# Side-chain replacements in a nanobody against a Dasania Hpt domain-containing protein

Target, the Hpt domain-containing protein from Dasania: MVLEHLDMESLETLREVMGAEFTHLVETFITDSDMRVTSIAETVNAADADAIRRAAHSLKGSASNMGALSLADLCRRLESMGAESKLEETHDLLEQVRKEYSLVREALQAL

Starting nanobody, numbered sequentially along the chain: QVQLVESGGGLVQAGGSLRLSCAASGSIFNILLMGWYRQAPGKQREVVATSLLYERIDYADSVKGRFTISRDNDKNTVDLQMNNLKPEDTADYYCRAVLINGRGEVLEYWGQGTQVTVSS

Structure prediction before any mutation:
Amino acid sequence: MVLEHLDMESLETLREVMGAEFTHLVETFITDSDMRVTSIAETVNAADADAIRRAAHSLKGSASNMGALSLADLCRRLESMGAESKLEETHDLLEQVRKEYSLVREALQAL
Amino acid sequence: QVQLVESGGGLVQAGGSLRLSCAASGSIFNILLMGWYRQAPGKQREVVATSLLYERIDYADSVKGRFTISRDNDKNTVDLQMNNLKPEDTADYYCRAVLINGRGEVLEYWGQGTQVTVSS
């Protein structure tokens, strides 16, 4: 478990504070984020710059809320590429997003 | 600092309805959960209904179909519409919010409570 992928101190505190509702929060985050990663992949494959920007922005917000700061930063970079129509590196950045989300997802499920 | 203020409690006959409201004031950040909890005399506090991020709503089995939680993120309010009230719904009802501030600190707030009494 790498602390840089998730703020584990904050998540343990959330688990203590929320009790049973923490499991529900994790479930809904994973369901939501699985969909958003799929959406980002679709927009990158379509080379739709504005769609990339909007989809990346959405996952950035969700990741920030859960303390997944590295994932949020990757999404911020992808959002900027969409906003600037700099699409040449979006496939590489999408792969980084997928890898980071996989680590975040695994860490959340181990809680 | 955040403060939660409940309103809407009172005395109602069985079968009746009440609407509880909770307003959050102060420096509001990422609110992960807003919800309603209750505590009847001599019993432990229990969850009634919660509204989580990502549009997730959960209800206690005892209130499903009778109670509806709704959240207004613009006003930072959470309401609980309680229909077909029963004497066993009699309790102090508390609003709760859980959030993470800009420094990554988890913060929990509770309201002072509002009494609901359901007469038979």

All structures and outcomes here were computed, and none was tested by experiment.

## Step 1: p.Leu33Thr, p.Arg56Lys and p.Glu108Ala

The model rated this variant far less likely to bind than the starting nanobody, which remained the parent sequence. Nanobody Leu33 (CDR1) had rested against target Met18 and Glu21, and Glu108 (CDR3) against target Val17. Arg56 (CDR2) had lain along target His24 and Thr28 and formed a salt bridge with Glu27. Shortening all three side chains may have removed too much contact, but no reliable complex emerged to show this.

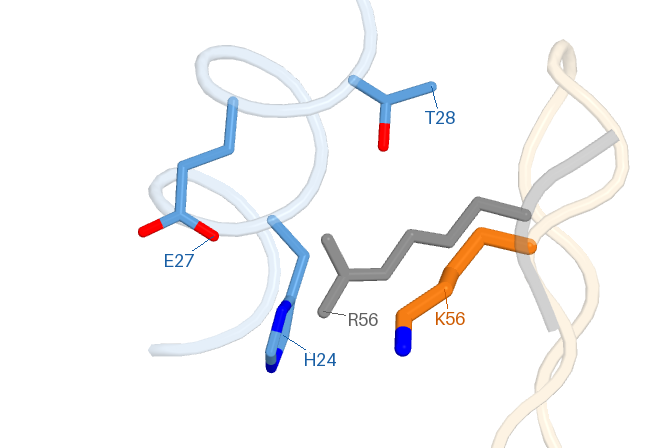
The p.Arg56Lys replacement beside target His24, Glu27 and Thr28, with the old side chain gray, the new one orange and target residues blue. The close-ups each come from a single predicted structure, whose polar contacts are dashed; a bond that most other predictions lack is treated as absent in the text.

## Step 2: p.Asn30Ser, p.Val106Pro and p.Leu107Ala

Binding became more likely, by the model, and this variant became the parent sequence. In CDR1, Ser30 preserved the hydrogen bond to target Asn65. In CDR3, Pro106 kept valine's contacts with target Thr13 and Leu14 and added Ser10, while position 107 had no lasting contact in either form. Proline's compact ring may have suited this helical surface and stiffened the loop. The gain came although nanobody Thr50 lost its packing with target Glu21, and Asp58 its hydrogen bond to target His24.

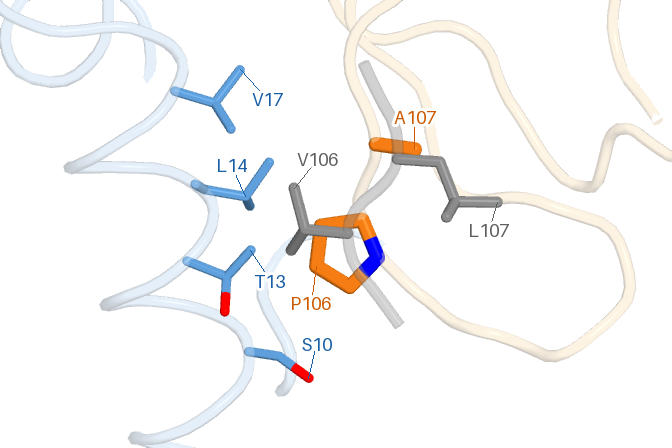
The p.Val106Pro and p.Leu107Ala replacements with target Ser10, Thr13, Leu14 and Val17.

## Step 3: p.Leu52Trp, p.Tyr54Leu and p.Val98Met

These replacements made predicted binding much less likely, and the parent sequence was kept. Nanobody Leu52 had fitted against target His24 and Leu25, Tyr54 against Thr28, Phe29, Asp32 and Ser62, and Val98 against Val17 and Met18. The larger tryptophan and methionine could have crowded these close fits, although the variant could not be placed with confidence.

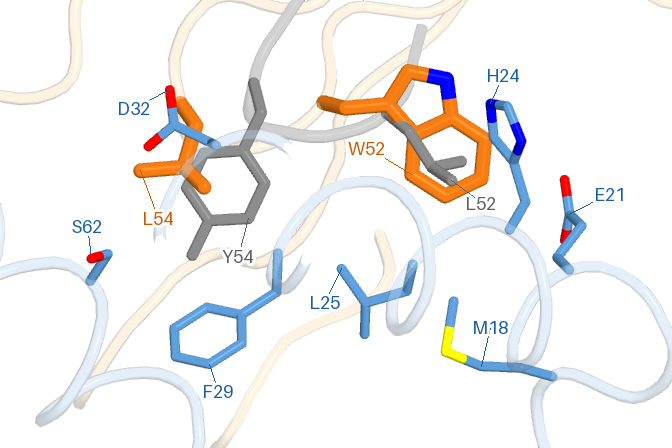
The p.Tyr54Leu and p.Leu52Trp replacements with target Met18, Glu21, His24, Leu25, Phe29, Asp32 and Ser62.

## Step 4: p.Leu33Ile, p.Leu52Phe and p.Pro106Leu

The variant was set aside as far less likely to bind, by the model. No dependable arrangement replaced the packing of nanobody Leu33 on target Met18, Leu52 on Leu25, and Pro106 on the helix bearing Thr13. All three positions stayed hydrophobic, which suggested that shape mattered too: isoleucine branches nearer the backbone, phenylalanine is broader, and leucine lacks proline's constraint.

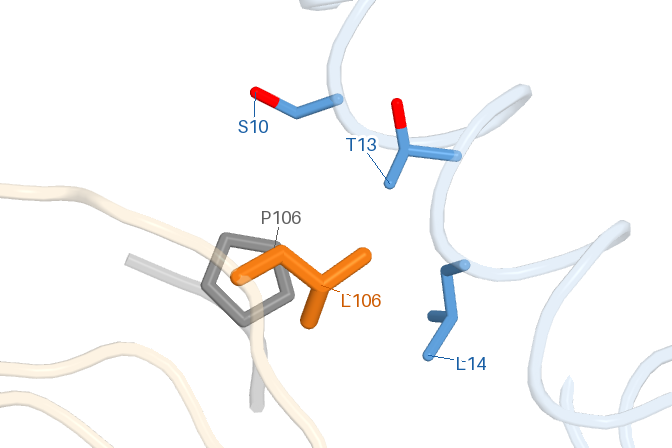
The p.Pro106Leu replacement beside target Ser10, Thr13 and Leu14.

## Step 5: p.Tyr54Gly, p.Pro106Lys and p.Glu108Asp

The computed likelihood of binding fell, so the parent sequence stood. Gly54 gave up the tyrosine's contacts, although nanobody Leu53 gained packing on target Leu25 and Thr28. Lys106 still touched target Thr13 and Leu14 and hydrogen-bonded to Ser10, and Asp108 stayed against target Val17. Elsewhere, nanobody Leu33 lost target Met18, and nanobody Glu55 came near the similarly charged target Asp32. Either shift might have contributed.

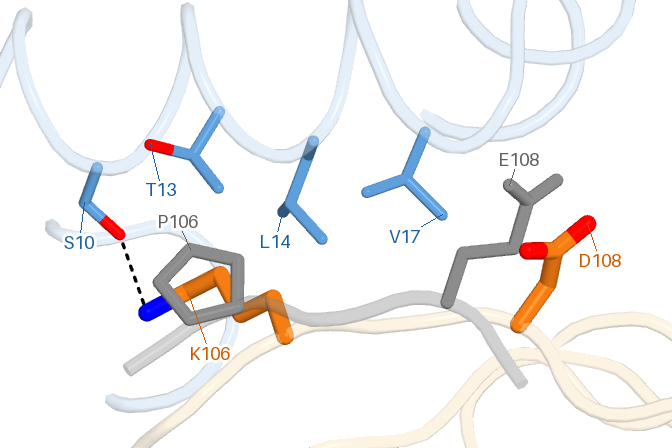
The p.Pro106Lys and p.Glu108Asp replacements with target Ser10, Thr13, Leu14 and Val17.

## Step 6: p.Leu32Glu, p.Leu53Gln and p.Arg96Tyr

By the model, this combination was much less likely to bind, and it was dropped. Nanobody Leu32 had touched target Leu14 and Asn65, and Leu53 had also met Asn65. Arg96, in CDR3, had hydrogen-bonded to the backbone of target Val17 and formed a salt bridge with Glu21. The variant had no trustworthy pose, but placing a carboxylate beside a leucine and removing Glu21's positive partner were both plausible costs.

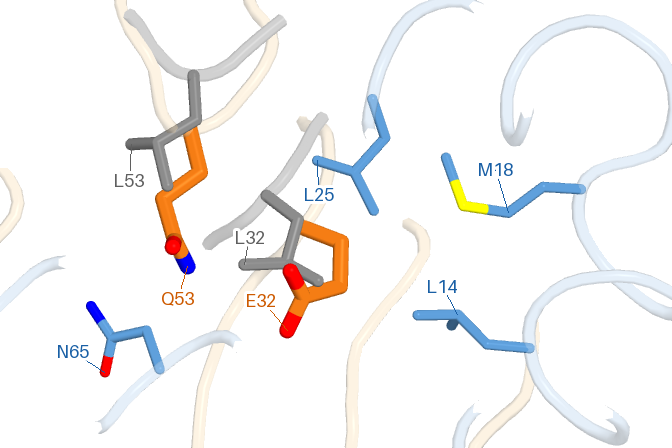
The p.Leu32Glu and p.Leu53Gln replacements with target Leu14, Met18, Leu25 and Asn65.

## Step 7: p.Ser30Ala, p.Arg56Lys and p.Pro106Leu

The modelled chance of binding dropped sharply, leaving the parent sequence in place. Alanine lacked the hydroxyl that Ser30 could offer target Asn65, lysine lacked the flat guanidinium group of Arg56 near target His24 and Glu27, and leucine removed the ring beside target Thr13. With no convincing complex, these costs could not be separated.

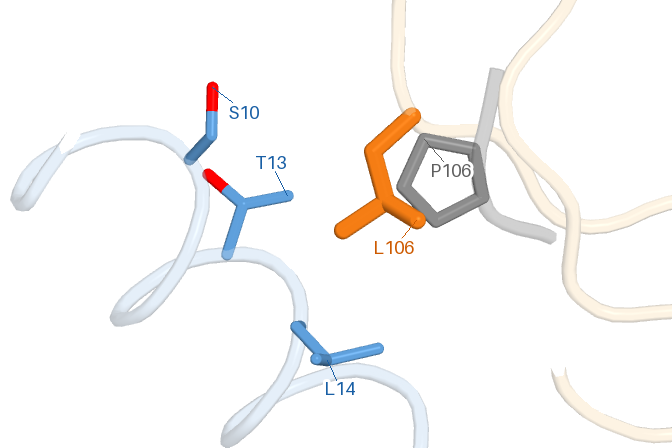
Position 106 in the p.Pro106Leu replacement, shown with target Ser10, Thr13 and Leu14.

## Step 8: p.Leu53Ile, p.Tyr54Gly and p.Arg103Ser

This variant was more likely to bind, by the model, and took over as the parent sequence. The contacts did not explain why. Ile53 only grazed target Leu25, Thr28 and Asn65, and Gly54 exchanged the tyrosine's broad packing for light contact with target Thr28 and Asp32. Position 103 had no persistent partner before or after, and nanobody Arg56 lost target Glu27 and Thr28. Tyr54 was evidently dispensable here, though glycine had accompanied the opposite outcome in step 5.

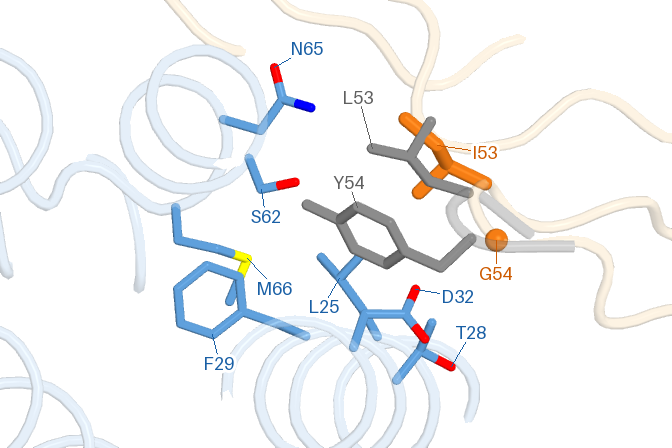
The p.Tyr54Gly and p.Leu53Ile replacements with target Leu25, Thr28, Phe29, Asp32, Ser62, Asn65 and Met66.

## Step 9: p.Phe29Tyr, p.Leu33Tyr and p.Arg96Tyr

The three tyrosines left the nanobody far less likely to bind in the prediction, and they were discarded. Nanobody Phe29 had leaned on target Ser64, while Leu33 and Arg96 had both engaged the stretch from Val17 to Glu21. The binding geometry became uncertain, possibly because two bulky rings were introduced there and a positive charge was lost.

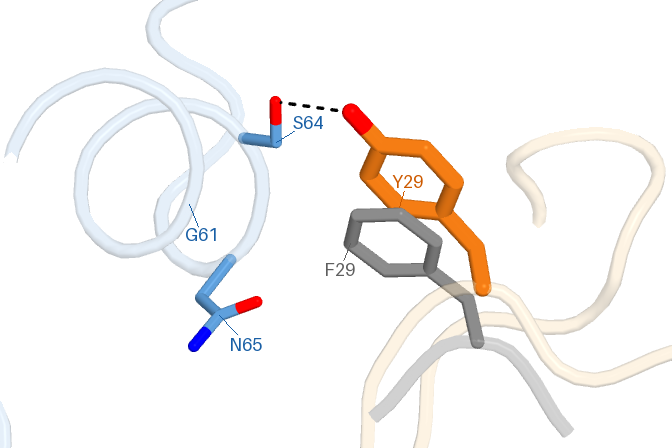
The p.Phe29Tyr replacement beside target Gly61, Ser64 and Asn65.

## Step 10: p.Ser30Ala, p.Leu52Phe and p.Arg96Asn

Predicted binding was much less likely than for the parent sequence, which was retained. The model found no assured placement. Ala30 had no side-chain group to hydrogen-bond with target Asn65, and Phe52 put a wider ring where leucine had met target His24 and Leu25. Asn96, although polar, was neutral and probably too short to bridge target Val17 and Glu21.

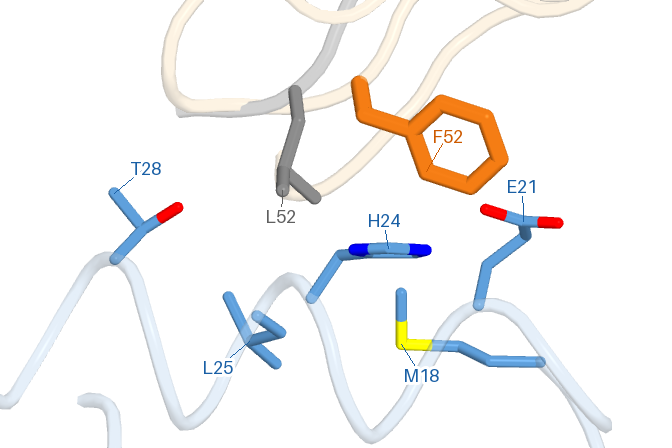
The p.Leu52Phe replacement with target Met18, Glu21, His24, Leu25 and Thr28.

## Step 11: p.Ile53Asn, p.Ile100Val and p.Glu108Asp

The model judged binding far less likely, and the parent sequence was unchanged. Asn53 brushed only target Leu25, whereas isoleucine had also reached Thr28 and Asn65. Val100 kept a faint contact with target Asn65, and Asp108 still met target Val17. Nanobody Arg56 traded its hydrogen bond to target His24 for a salt bridge with Glu27. These modest shifts did not account for so large a decline.

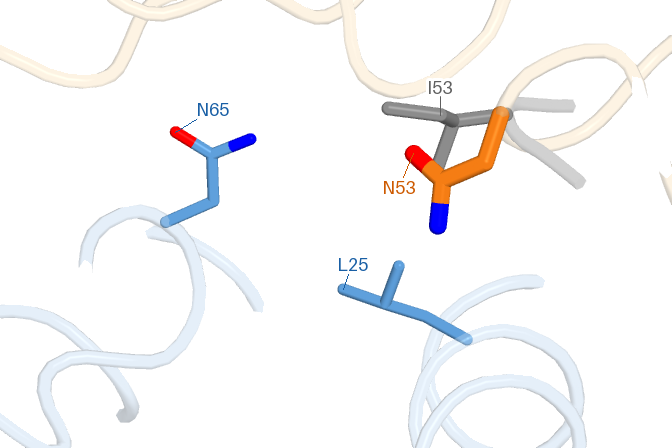
The p.Ile53Asn replacement beside target Leu25 and Asn65.

## Step 12: p.Ile53Glu, p.Arg96Phe and p.Val98Asp

This set also proved far less likely to bind, by the model, and was not kept. Aspartate replaced a valine that had covered the nonpolar target Val17 and Met18, glutamate replaced an isoleucine near target Leu25, and phenylalanine removed the charge paired with target Glu21. No credible pose was obtained, but acids facing hydrophobic side chains would be expected to lose hydration with little compensation.

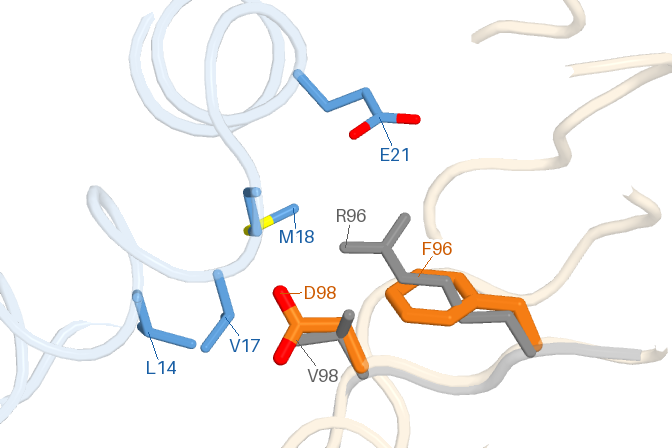
The p.Val98Asp and p.Arg96Phe replacements laid onto the parent sequence's pose, with target Leu14, Val17, Met18 and Glu21.

## Step 13: p.Leu32Asn, p.Ile53His and p.Pro106Ile

A steep fall in the computed likelihood of binding ruled this variant out. Asn32 only skimmed target Leu14, Leu25 and Asn65, where leucine had sat firmly on Leu14 and Asn65. His53 settled against target Ser62, and Ile106 kept proline's partners. Nanobody Arg56 regained target Glu27, but Leu52 lost target Leu25 and Arg96 lost its salt bridge to Glu21. The central packing appeared to have loosened.

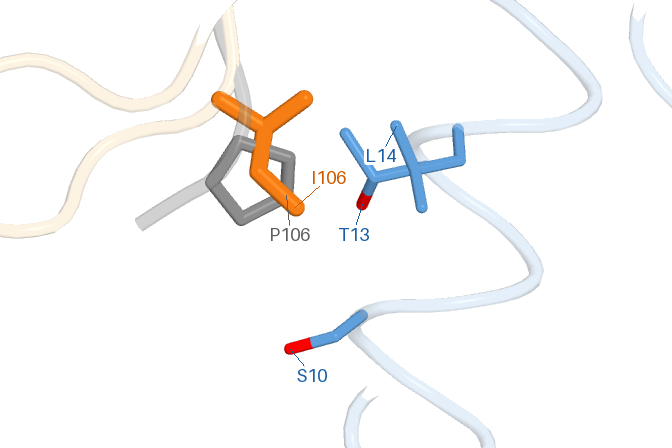
The p.Pro106Ile replacement beside target Ser10, Thr13 and Leu14.

## Step 14: p.Ser30Gly, p.Leu32Ile and p.Leu52His

The nanobody became less likely to bind, by the model, and the parent sequence was kept. Gly30 lost the hydrogen bond to target Asn65, and His52 held neither target His24 nor Leu25. Ile32 preserved leucine's contacts and added target Leu25, which Ile53 also packed against, while Arg56 engaged target Thr28. These gains apparently failed to offset the losses, which included nanobody Phe29 leaving target Ser64 and Leu33 leaving Met18 and Glu21.

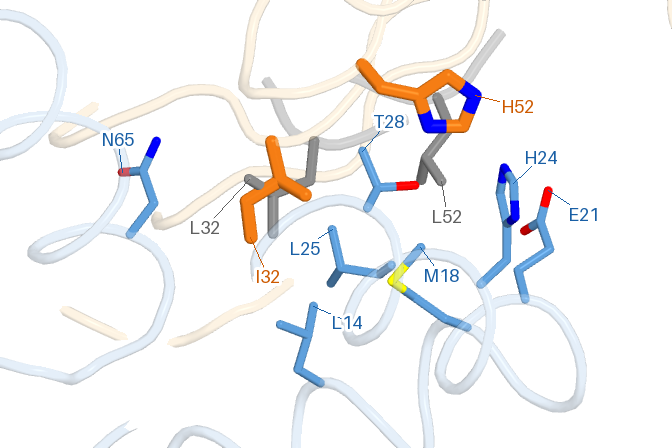
The p.Leu32Ile and p.Leu52His replacements with target Leu14, Met18, Glu21, His24, Leu25, Thr28 and Asn65.

## Step 15: p.Glu55Gly, p.Gly102Asp and p.Glu105Arg

The model found this variant more likely to bind, and it became the parent sequence. None of the three original residues had made a sustained target contact, and neither did Gly55 or Asp102. Arg105, however, formed salt bridges with target Asp7, in a loop, and Glu9, in the adjoining helix, and hydrogen-bonded to Ser10. A positive charge at this acidic patch was the likeliest explanation, although it was not tested alone.

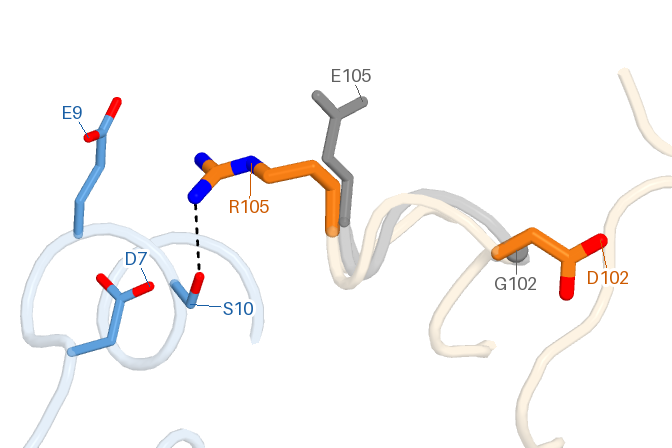
The p.Glu105Arg and p.Gly102Asp replacements with target Asp7, Glu9 and Ser10.

## Step 16: p.Ser103Arg, p.Arg105Glu and p.Pro106Val

Restoring these starting residues made binding less likely, by the model, so the parent sequence stayed. Glu105 lost all of arginine's links to target Asp7, Glu9 and Ser10. Val106 kept target Thr13 and Leu14 but lost Ser10, and position 103 remained without a steady partner. Nanobody Ile100 gained packing on target Asn65, while Leu52 lost target Leu25. The result supported Arg105 and Pro106 without isolating either.

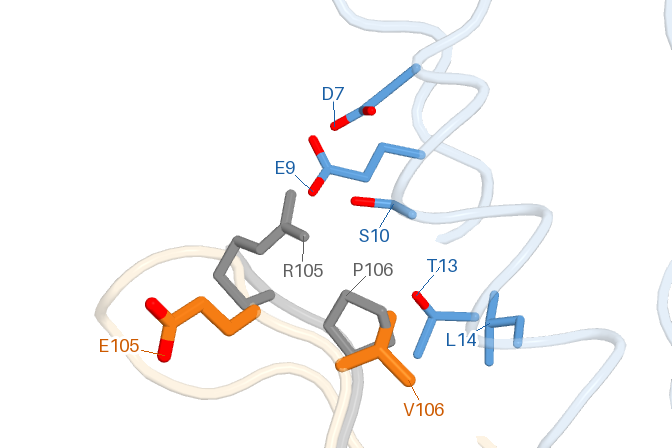
The p.Pro106Val and p.Arg105Glu replacements with target Asp7, Glu9, Ser10, Thr13 and Leu14.

## The final sequence and the target's preferences

The best design came from step 15 and carried the replacements of steps 2, 8 and 15. By the model, it was far more likely to bind than the starting nanobody, and its interface was predicted with confidence.

Final nanobody: QVQLVESGGGLVQAGGSLRLSCAASGSIFSILLMGWYRQAPGKQREVVATSLIGGRIDYADSVKGRFTISRDNDKNTVDLQMNNLKPEDTADYYCRAVLINDSGRPAEYWGQGTQVTVSS

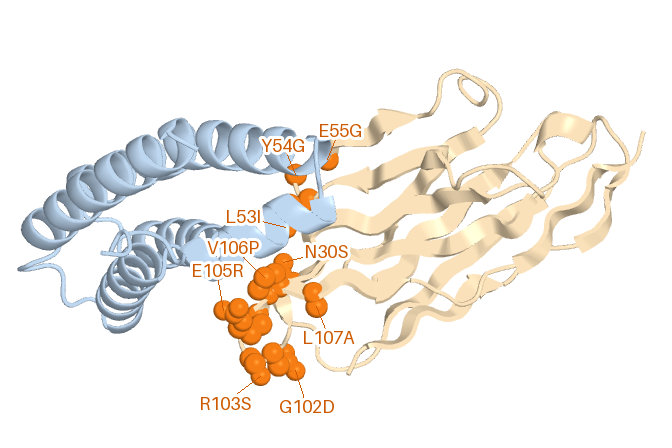
The final complex, with the target pale blue, the nanobody pale orange and side chains that differ from the start shown as orange spheres.

The predictions favored compact hydrophobic side chains against the target's helices: nanobody Leu32 on target Leu14, Leu33 on Met18, Leu52 on His24 and Leu25, Val98 on Val17 and Met18, and Pro106 on Ser10, Thr13 and Leu14. Phe29 on target Ser64 and Glu108 on target Val17 completed the packing.

Around this core, they favored arginine at nanobody position 105 for target Asp7 and Glu9, at 96 for the Val17 backbone, and at 56 for His24. Nanobody Ser30 supplied a hydrogen bond to target Asn65, and framework Tyr37 one to target Glu21. Position 54 needed no large side chain.

Because replacements came in threes, the cautions remained inferences. The predictions argued against aromatic rings at nanobody positions 33 and 52, polar or acidic residues at 32, 53 and 98, an acid at 105, and the loss of Arg96 or Pro106.